# Minibinder mutants against a ribonuclease P protein

The target is the protein component of ribonuclease P from Bacillota.

Target sequence: MLAKRYRLTKRGSFAYVYKKGETARGKHFTLVFVRGKDAPRIGVSVGNKVGHAVVRNKLKRRIRAVIGSKIRAIKPCQAIVAAKKDAAGLTFAEVESEICSLIAKSNLAIDEKKD

Starting binder: EEEELSEEEGDRLFVEMFKEMLKANGLTLSTFGLKSYTAKNMDRMFHIFQAYRVSRLEGEPLDAADVLEALADFEEDEDDEDEDEDEDEEEESQ

Predicted structure:
């Protein structure tokens, strides 16, 4: 699961990222992001058309679990993973592959470990 | 060094963008059953805002009726917890 310190939770932060962020589009997800200096903070947006609340919450949890497994390989940023309506049908591995691809396309993947 | 937005500054930006969303779509607070920008309404406004932003990213129009139905179903499940409490609505919706 993704620890709270790595979550983008504040309304203002979401608004800022949507206003200023760059966009990387994938087949089932879109990543909106702003580069930063602090540890990465990642939020998840799931639209109404994905399904009812149970379906949406399961997808959010899956996305956060994928992000949590990769958090040490993500550069400092504020980002939002926006799920398209067909994303609920994906397996964990498919979600993982697409999210990792988006992180790479956005130049947010860490290629070496340094502080 | 990045300067963090205060909660007050962030909420002002959010409310500003929410108002822009309403104007762009010909909507008002009353469309979503809201009366003012109180703290309780902020969570509902945020959910509406996120639904709107996802619709824009997909190039689809915002469907206010769908958002209202989802709000009624969604109110209690926003994730404020780490791992254990996200699953209380896993197999049931009211």
């Amino acid at each position: 699961m993704l620890a709270k310190r790595y979550r983008l939770t504040k309304r203002g932060s979401f608004a800022y990222v949507y206003k200023k962020g760059e966009t990387a589009r994938g087949k089932h997800f879109t990543l909106v992001f702003v580069r930063g200096k602090d540890a990465p903070r990642i939020g998840v947006s799931v639209g109404n058309k994905v399904g009812h609340a149970v379906v949406r919450n399961k997808l959010k949890r899956r996305i956060r679990a994928v992000i949590g497994s990769k958090i040490r390989a993500i550069k400092p940023c504020q980002a939002i993973v926006a799920a398209k309506k067909d994303a609920a049908g994906l397996t964990f591995a498919e979600v993982e592959s697409e999210i990792c691809s988006l992180i790479a396309k956005s130049n947010l993947a860490i290629d070496e470990k340094k502080d | 060094e990045e300067e963090e937005l205060s909660e007050e500054e962030g909420d002002r930006l959010f409310v500003e963008m929410f108002k822009e969303m309403l104007k762009a779509n010909g909507l008002t607070l009353s469309t979503f059953g809201l009366k003012s920008y109180t703290a309780k309404n902020m969570d509902r406004m945020f959910h509406i805002f996120q639904a709107y932003r996802v619709s824009r990213l997909e190039g689809e129009p915002l469907d206010a009726a769908d958002v209202l139905e989802a709000l009624a179903d969604f109110e209690e499940d926003e994730d404020d917890e780490d791992e254990d409490e996200d699953e209380d609505e896993e197999e049931e919706s009211q």

All structures and binding effects here are computed, not measured, and may be mistaken.

## 1. Binder positions 4, 53 and 54

Q: How should the Glu4→Tyr, Arg53→Gln, Val54→Leu mutant rank against the parent sequence in predicted binding?

A: Above it, so it becomes the parent sequence. In the binder's opening loop, Tyr4 exchanges a like-charge encounter with target Asp38 for a hydrogen bond and packing. In helix 2, Gln53 keeps the contact with target Tyr18, while the longer Leu54 reaches target Ala82 instead of Ser45 and Gly47. Binder Gln50 also gains a hydrogen bond to that tyrosine. Relieved repulsion and fuller packing may both help, but no replacement is tested alone.

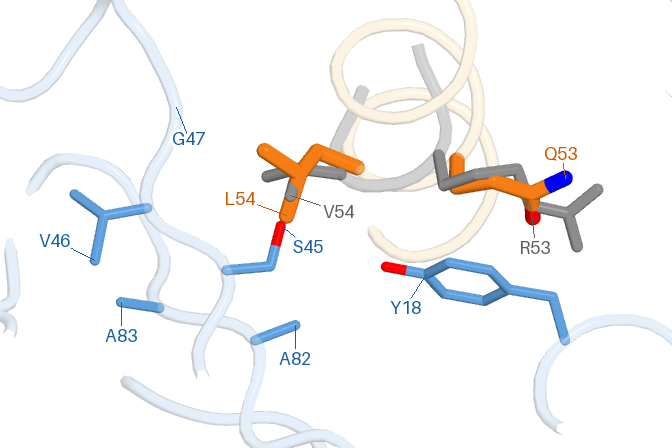
Val54→Leu and Arg53→Gln near target Tyr18, Ser45 and Ala82, with old side chains gray, new ones orange and target residues blue. Each close-up shows one of several predicted models, with close polar atoms joined by dashes; the text counts only contacts that most of the models share.

## 2. Binder positions 14 and 54

Q: Is Phe14→Trp with Leu54→Ala a predicted improvement over the parent sequence?

A: No, it is a step backward. Trp14 in helix 1 still lies against target Arg11, but Ala54 loses target Ala82 and only grazes Ser45 and Gly47. Binder Met42 and Gln50 lose contacts too. Alanine may leave a gap, or the larger ring may disturb its neighbors.

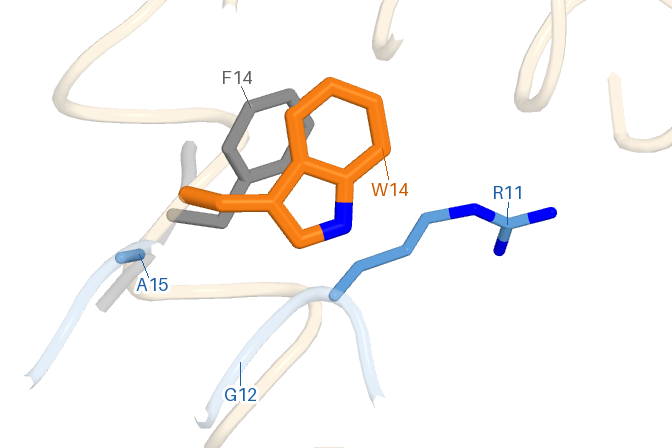
Phe14→Trp beside target Arg11, Gly12 and Ala15.

## 3. Binder positions 49 and 76

Q: What is the predicted binding outcome of Phe49→Ser with Glu76→Trp?

A: No meaningful shift, and the parent sequence stays. Serine gives up the helix 2 ring's packing against target Ala15 and Tyr18. In helix 3, Glu76 touches target Ala53 and makes a backbone hydrogen bond to Asn57, whereas tryptophan just brushes both. Binder Phe14 picks up target Ala15, perhaps compensating in part.

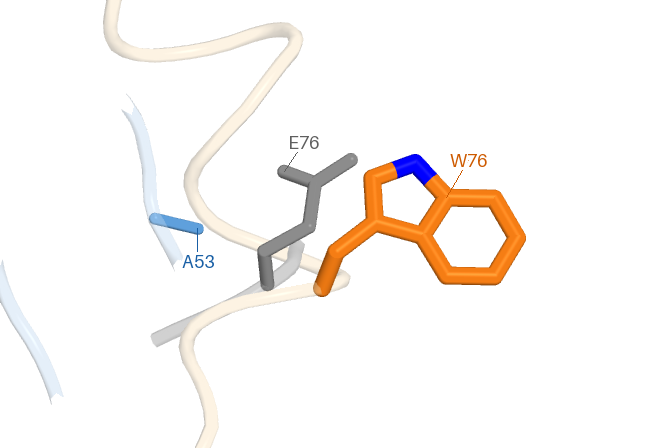
Glu76→Trp beside target Ala53.

## 4. Binder positions 17 and 43

Q: Is Met17→Tyr with Asp43→Glu expected to weaken binding?

A: No, binding looks unaffected, and neither is kept. Tyr17 in helix 1 covers target Ala15 and Lys19 as methionine does, and Glu43 in helix 2 preserves the salt bridge to target Arg11. Nearby, binder Glu20 gains a salt bridge to that lysine while Leu5 and Leu13 lose some packing, apparently an even trade.

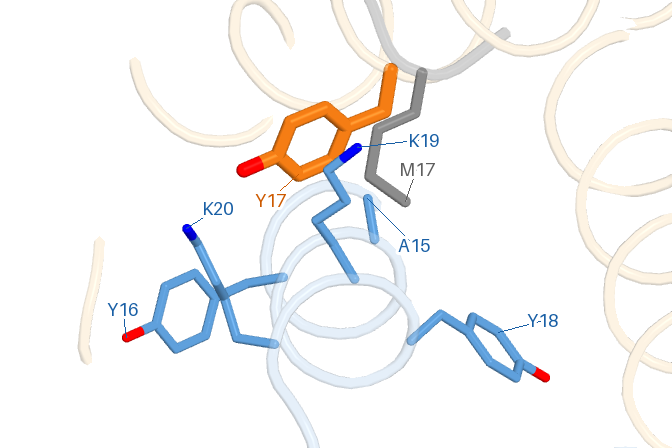
Met17→Tyr among target Ala15, Tyr16, Tyr18 and Lys19.

## 5. Binder positions 50 and 73

Q: Where should the Gln50→Thr, Asp73→Glu mutant rank against the parent sequence?

A: Level in predicted binding, so it is set aside. The shorter Thr50 loses packing with target Phe14 and the hydrogen bond to Tyr18. In helix 3, Glu73 trades a salt bridge to target Arg56 for hydrogen bonds to His52 and the Ala53 backbone. The binder shifts position, and the new bonds may offset the losses.

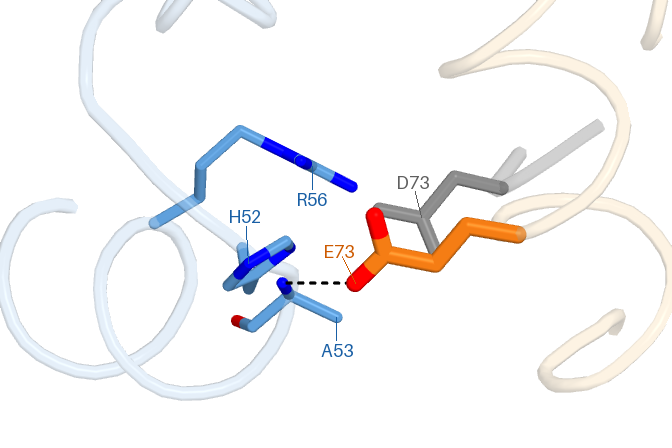
Asp73→Glu near target His52, Ala53 and Arg56.

## 6. Binder positions 3 and 77

Q: Does Glu3→Phe with Asp77→Gly improve on the parent sequence?

A: No, it is predicted to be on par and is not adopted. Glu3 engages target Gly36, Lys37 and Gln78, partly through hydrogen bonds, while phenylalanine merely skims Asp38. Gly77 forfeits a salt bridge to target Arg56. Both positions lie in loops, whose flexibility may make these contacts worth little.

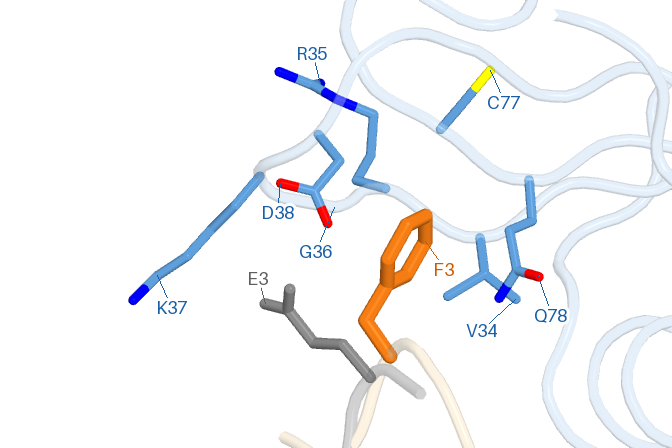
Glu3→Phe near target Gly36, Lys37, Asp38 and Gln78.

## 7. Binder positions 56 and 84

Q: What do Arg56→Ile and Asp84→Phe do to predicted binding?

A: Nothing appreciable, so the parent sequence stands. Binder Arg56 in helix 2 hardly reaches target Tyr18, and Asp84 in the acidic tail rests against target Lys4. Neither hydrophobic replacement finds a lasting partner, and the lost contacts seem peripheral.

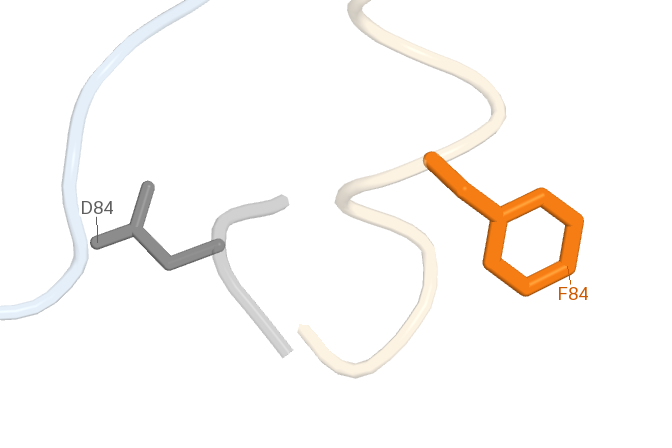
Asp84→Phe, with the old binder overlaid on the new pose and no target residue near enough to draw.

## 8. Binder positions 49 and 92

Q: Does Phe49→Val with Glu92→Arg weaken predicted binding?

A: No, it looks unchanged, and both are dropped. Like serine, valine fails to reach target Ala15 and Tyr18, which suggests the ring is dispensable. Tail position 92 has no stable contact with either charge. Elsewhere, binder Phe74 gains packing against target Asn48 and Arg56, while binder Tyr4 and Asp66 lose contacts.

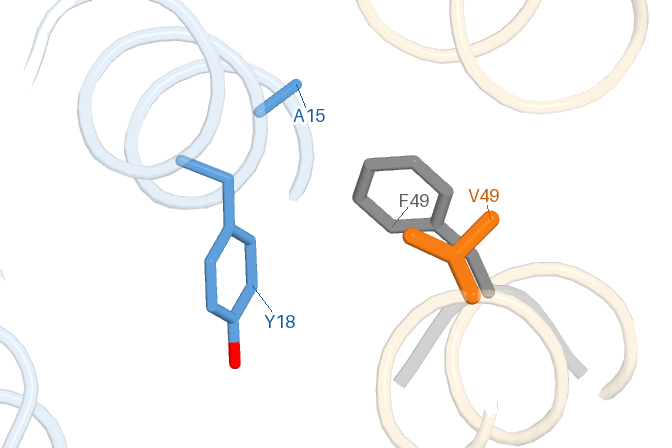
Phe49→Val beside target Ala15 and Tyr18.

## 9. Binder positions 13 and 79

Q: How should the Leu13→Met, Asp79→Pro mutant rank against the parent sequence?

A: Level with it in the prediction, so nothing carries forward. Leu13 in helix 1 contacts target Ala15, Tyr16 and Lys19; methionine retains only Tyr16. Pro79 removes a glancing loop contact with target Arg64. Keeping a hydrophobic side chain against the tyrosine may be enough.

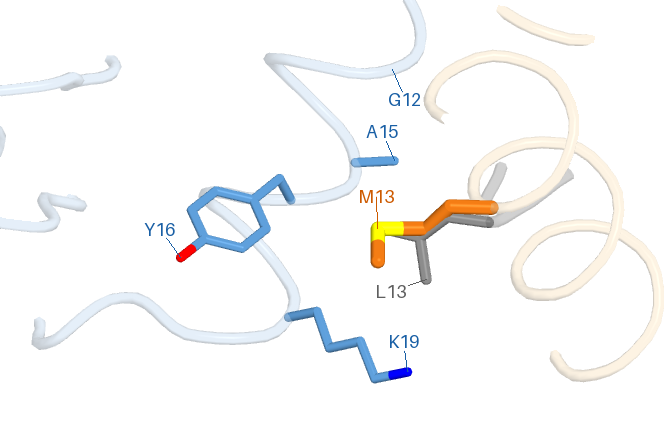
Leu13→Met near target Ala15, Tyr16 and Lys19.

## 10. Binder positions 54 and 92

Q: Is Leu54→Met with Glu92→Met an improvement in predicted binding?

A: No, it is on par, and the parent sequence remains. Met54 keeps target Ala82 and extends to Gly47 and Ala83, while position 92 stays unengaged. Methionine seems an adequate substitute for leucine here, but touching more residues brings no evident benefit.

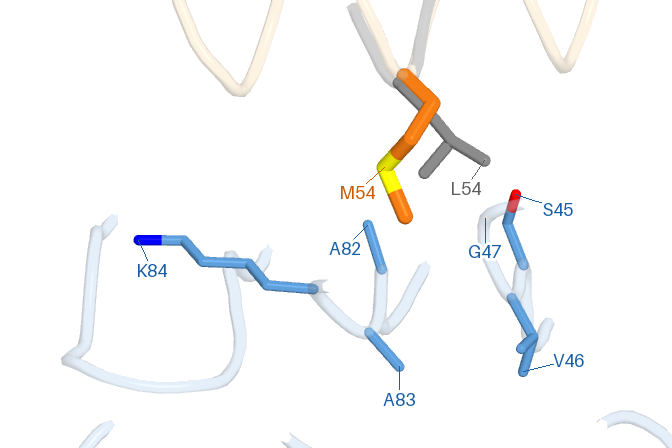
Leu54→Met near target Gly47, Ala82 and Ala83.

## 11. Binder positions 1 and 2

Q: What binding outcome is computed for Glu1→Gln with Glu2→Pro?

A: An improvement, making this mutant the parent sequence. Position 1 has no settled contact before or after, and position 2 only brushes target Tyr16 in either form. Binder Tyr4, Leu5 and Asp66 actually lose contacts, so the interface does not explain the gain. A stiffer or less acidic terminus is one possibility.

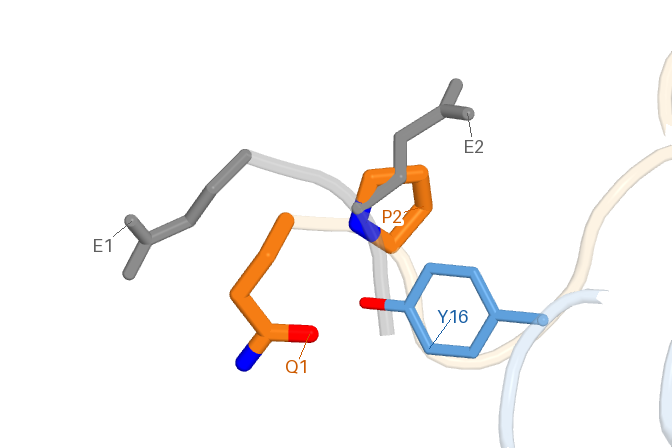
Glu1→Gln and Glu2→Pro with target Tyr16.

## 12. Binder positions 43 and 58

Q: Is Asp43→Arg with Glu58→Asp predicted to weaken binding?

A: No, it strengthens it, and both enter the parent sequence. By now Asp43 scarcely touches target Arg11, and arginine makes no persistent contact. Asp58, at the end of helix 2, stays against target Lys84. Binder Glu60 gains a salt bridge to target Lys85, Leu54 adds target Ser45, and Leu5 recovers target Tyr16, though Ala70 loses target Asn48. The benefit may be indirect and cannot be assigned to either replacement.

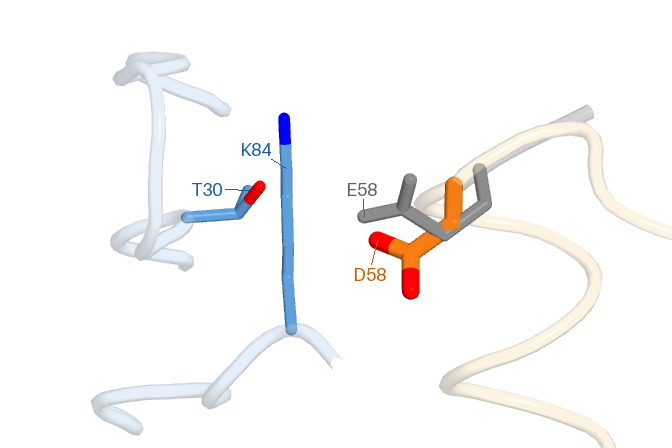
Glu58→Asp near target Thr30 and Lys84.

## 13. Binder positions 11, 81 and 84

Q: Where should the Asp11→Thr, Glu81→Asp, Asp84→Glu mutant rank in predicted binding?

A: Level with the parent sequence, which is retained. Thr11 in helix 1 loses the salt bridge to target Arg11. Position 81 swaps a backbone hydrogen bond to target Arg7 for contact with Thr9, and position 84 remains free. Binder Glu60 loses target Lys85, but binder Asp66 gains bonds to target Asn48 and Lys49, possibly balancing the losses.

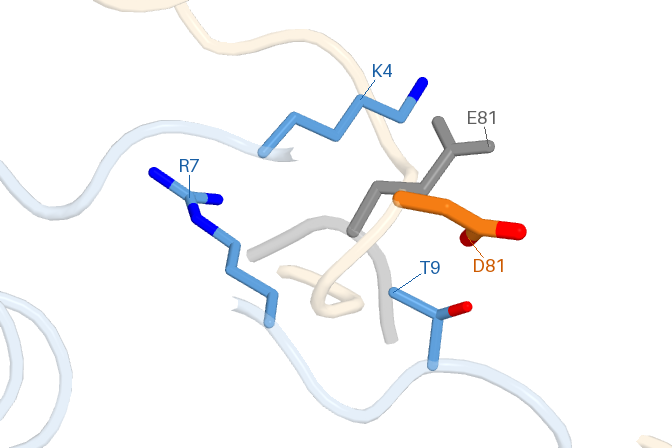
Glu81→Asp near target Lys4, Arg7 and Thr9.

## 14. Binder positions 73 and 80

Q: Does Asp73→Glu with Asp80→Glu improve predicted binding over the parent sequence?

A: No, it is a setback. Asp73 now nestles against target His52 and Ala53, hydrogen-bonding to the Ala53 backbone and forming a salt bridge and backbone hydrogen bond with Arg56. Glutamate makes just a hydrogen bond to His52. Glu80 in the tail loses target Thr9, the binder moves, and its contacts with target Lys84 and Lys85 disappear. The extra methylene at 73 may fit this arrangement poorly.

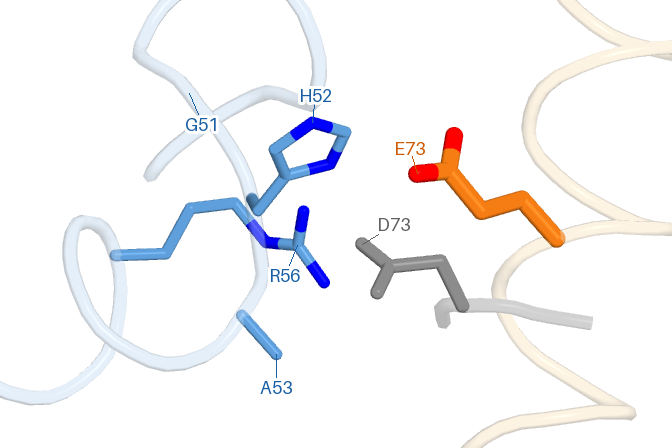
Asp73→Glu near target Gly51, His52, Ala53 and Arg56.

## 15. Binder positions 69 and 73

Q: What is the expected binding outcome of Glu69→Ala with Asp73→Glu?

A: A reduction, so both are discarded. Position 69 in helix 3 holds no target residue either way. Glu73 keeps only the salt bridge to target Arg56, and contacts with target Lys84 and Lys85 vanish again. The shared replacement is the likely cause. Its harmless showing in mutant 5, alongside Gln50→Thr, suggests aspartate matters most once its fuller network has formed.

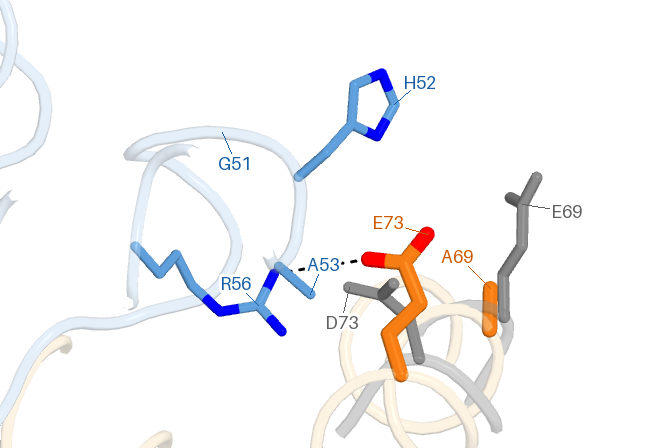
Asp73→Glu and Glu69→Ala with target His52, Ala53 and Arg56.

## 16. Binder positions 11 and 54

Q: Does Asp11→Tyr with Leu54→Met weaken predicted binding?

A: Yes, severely, and the parent sequence stays. Tyr11 loses the salt bridge to target Arg11 and only grazes Gly12. Met54 keeps target Ala82 but exchanges Ser45 and Val46 for Gly47 and Ala83. The binder is displaced, and its Met42, Gln50 and Pro61 lose contacts. Earlier mutants tolerate both Thr11 and Met54, so tyrosine's bulk is a reasonable suspect, although methionine may also suit this parent sequence less well.

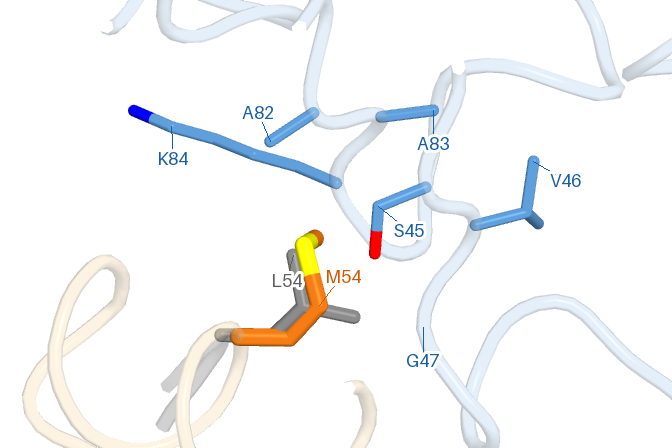
Leu54→Met near target Ser45, Val46, Gly47, Ala82 and Ala83.

## What the predictions favor

The best design is mutant 12, which carries Glu1→Gln, Glu2→Pro, Glu4→Tyr, Asp43→Arg, Arg53→Gln, Val54→Leu and Glu58→Asp. It ranks far above the start in predicted binding, with a confidently modelled interface.

Final binder: QPEYLSEEEGDRLFVEMFKEMLKANGLTLSTFGLKSYTAKNMRRMFHIFQAYQLSRLDGEPLDAADVLEALADFEEDEDDEDEDEDEDEEEESQ

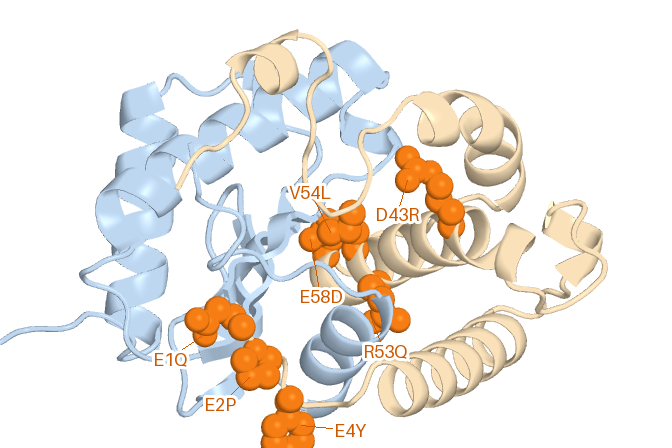
The final complex, with the target pale blue, the binder pale orange and side chains that differ from the start as orange spheres.

The predictions favor hydrophobic cover for the target helix spanning Arg11 to Lys19, supplied by binder Leu13, Phe14, Met17, Met42 and Phe46, though the last two are never varied. Phe49 contributes contacts but appears replaceable. Binder Gln50 hydrogen-bonds to target Tyr18 and Ser45, with neutral Gln53 alongside. Position 54 suits a medium-sized hydrophobic side chain, with leucine the best supported, against target Ser45, Val46 and Ala82.

The target's basic surface is met by acids: binder Asp73 at target His52, Ala53 and Arg56, binder Asp58 and Glu60 at target Lys84 and Lys85, and binder Asp77 and Asp82 at target Arg56, Lys60, Arg7 and Arg64. Of these, the short aspartate at 73 seems most worth preserving. Acidity is not needed everywhere, since the best design sheds it at positions 1, 2, 4 and 43.

With the caution that every mutant combines replacements, the predictions argue against lengthening Asp73, placing a bulky ring at 11, or pairing tryptophan at 14 with alanine at 54.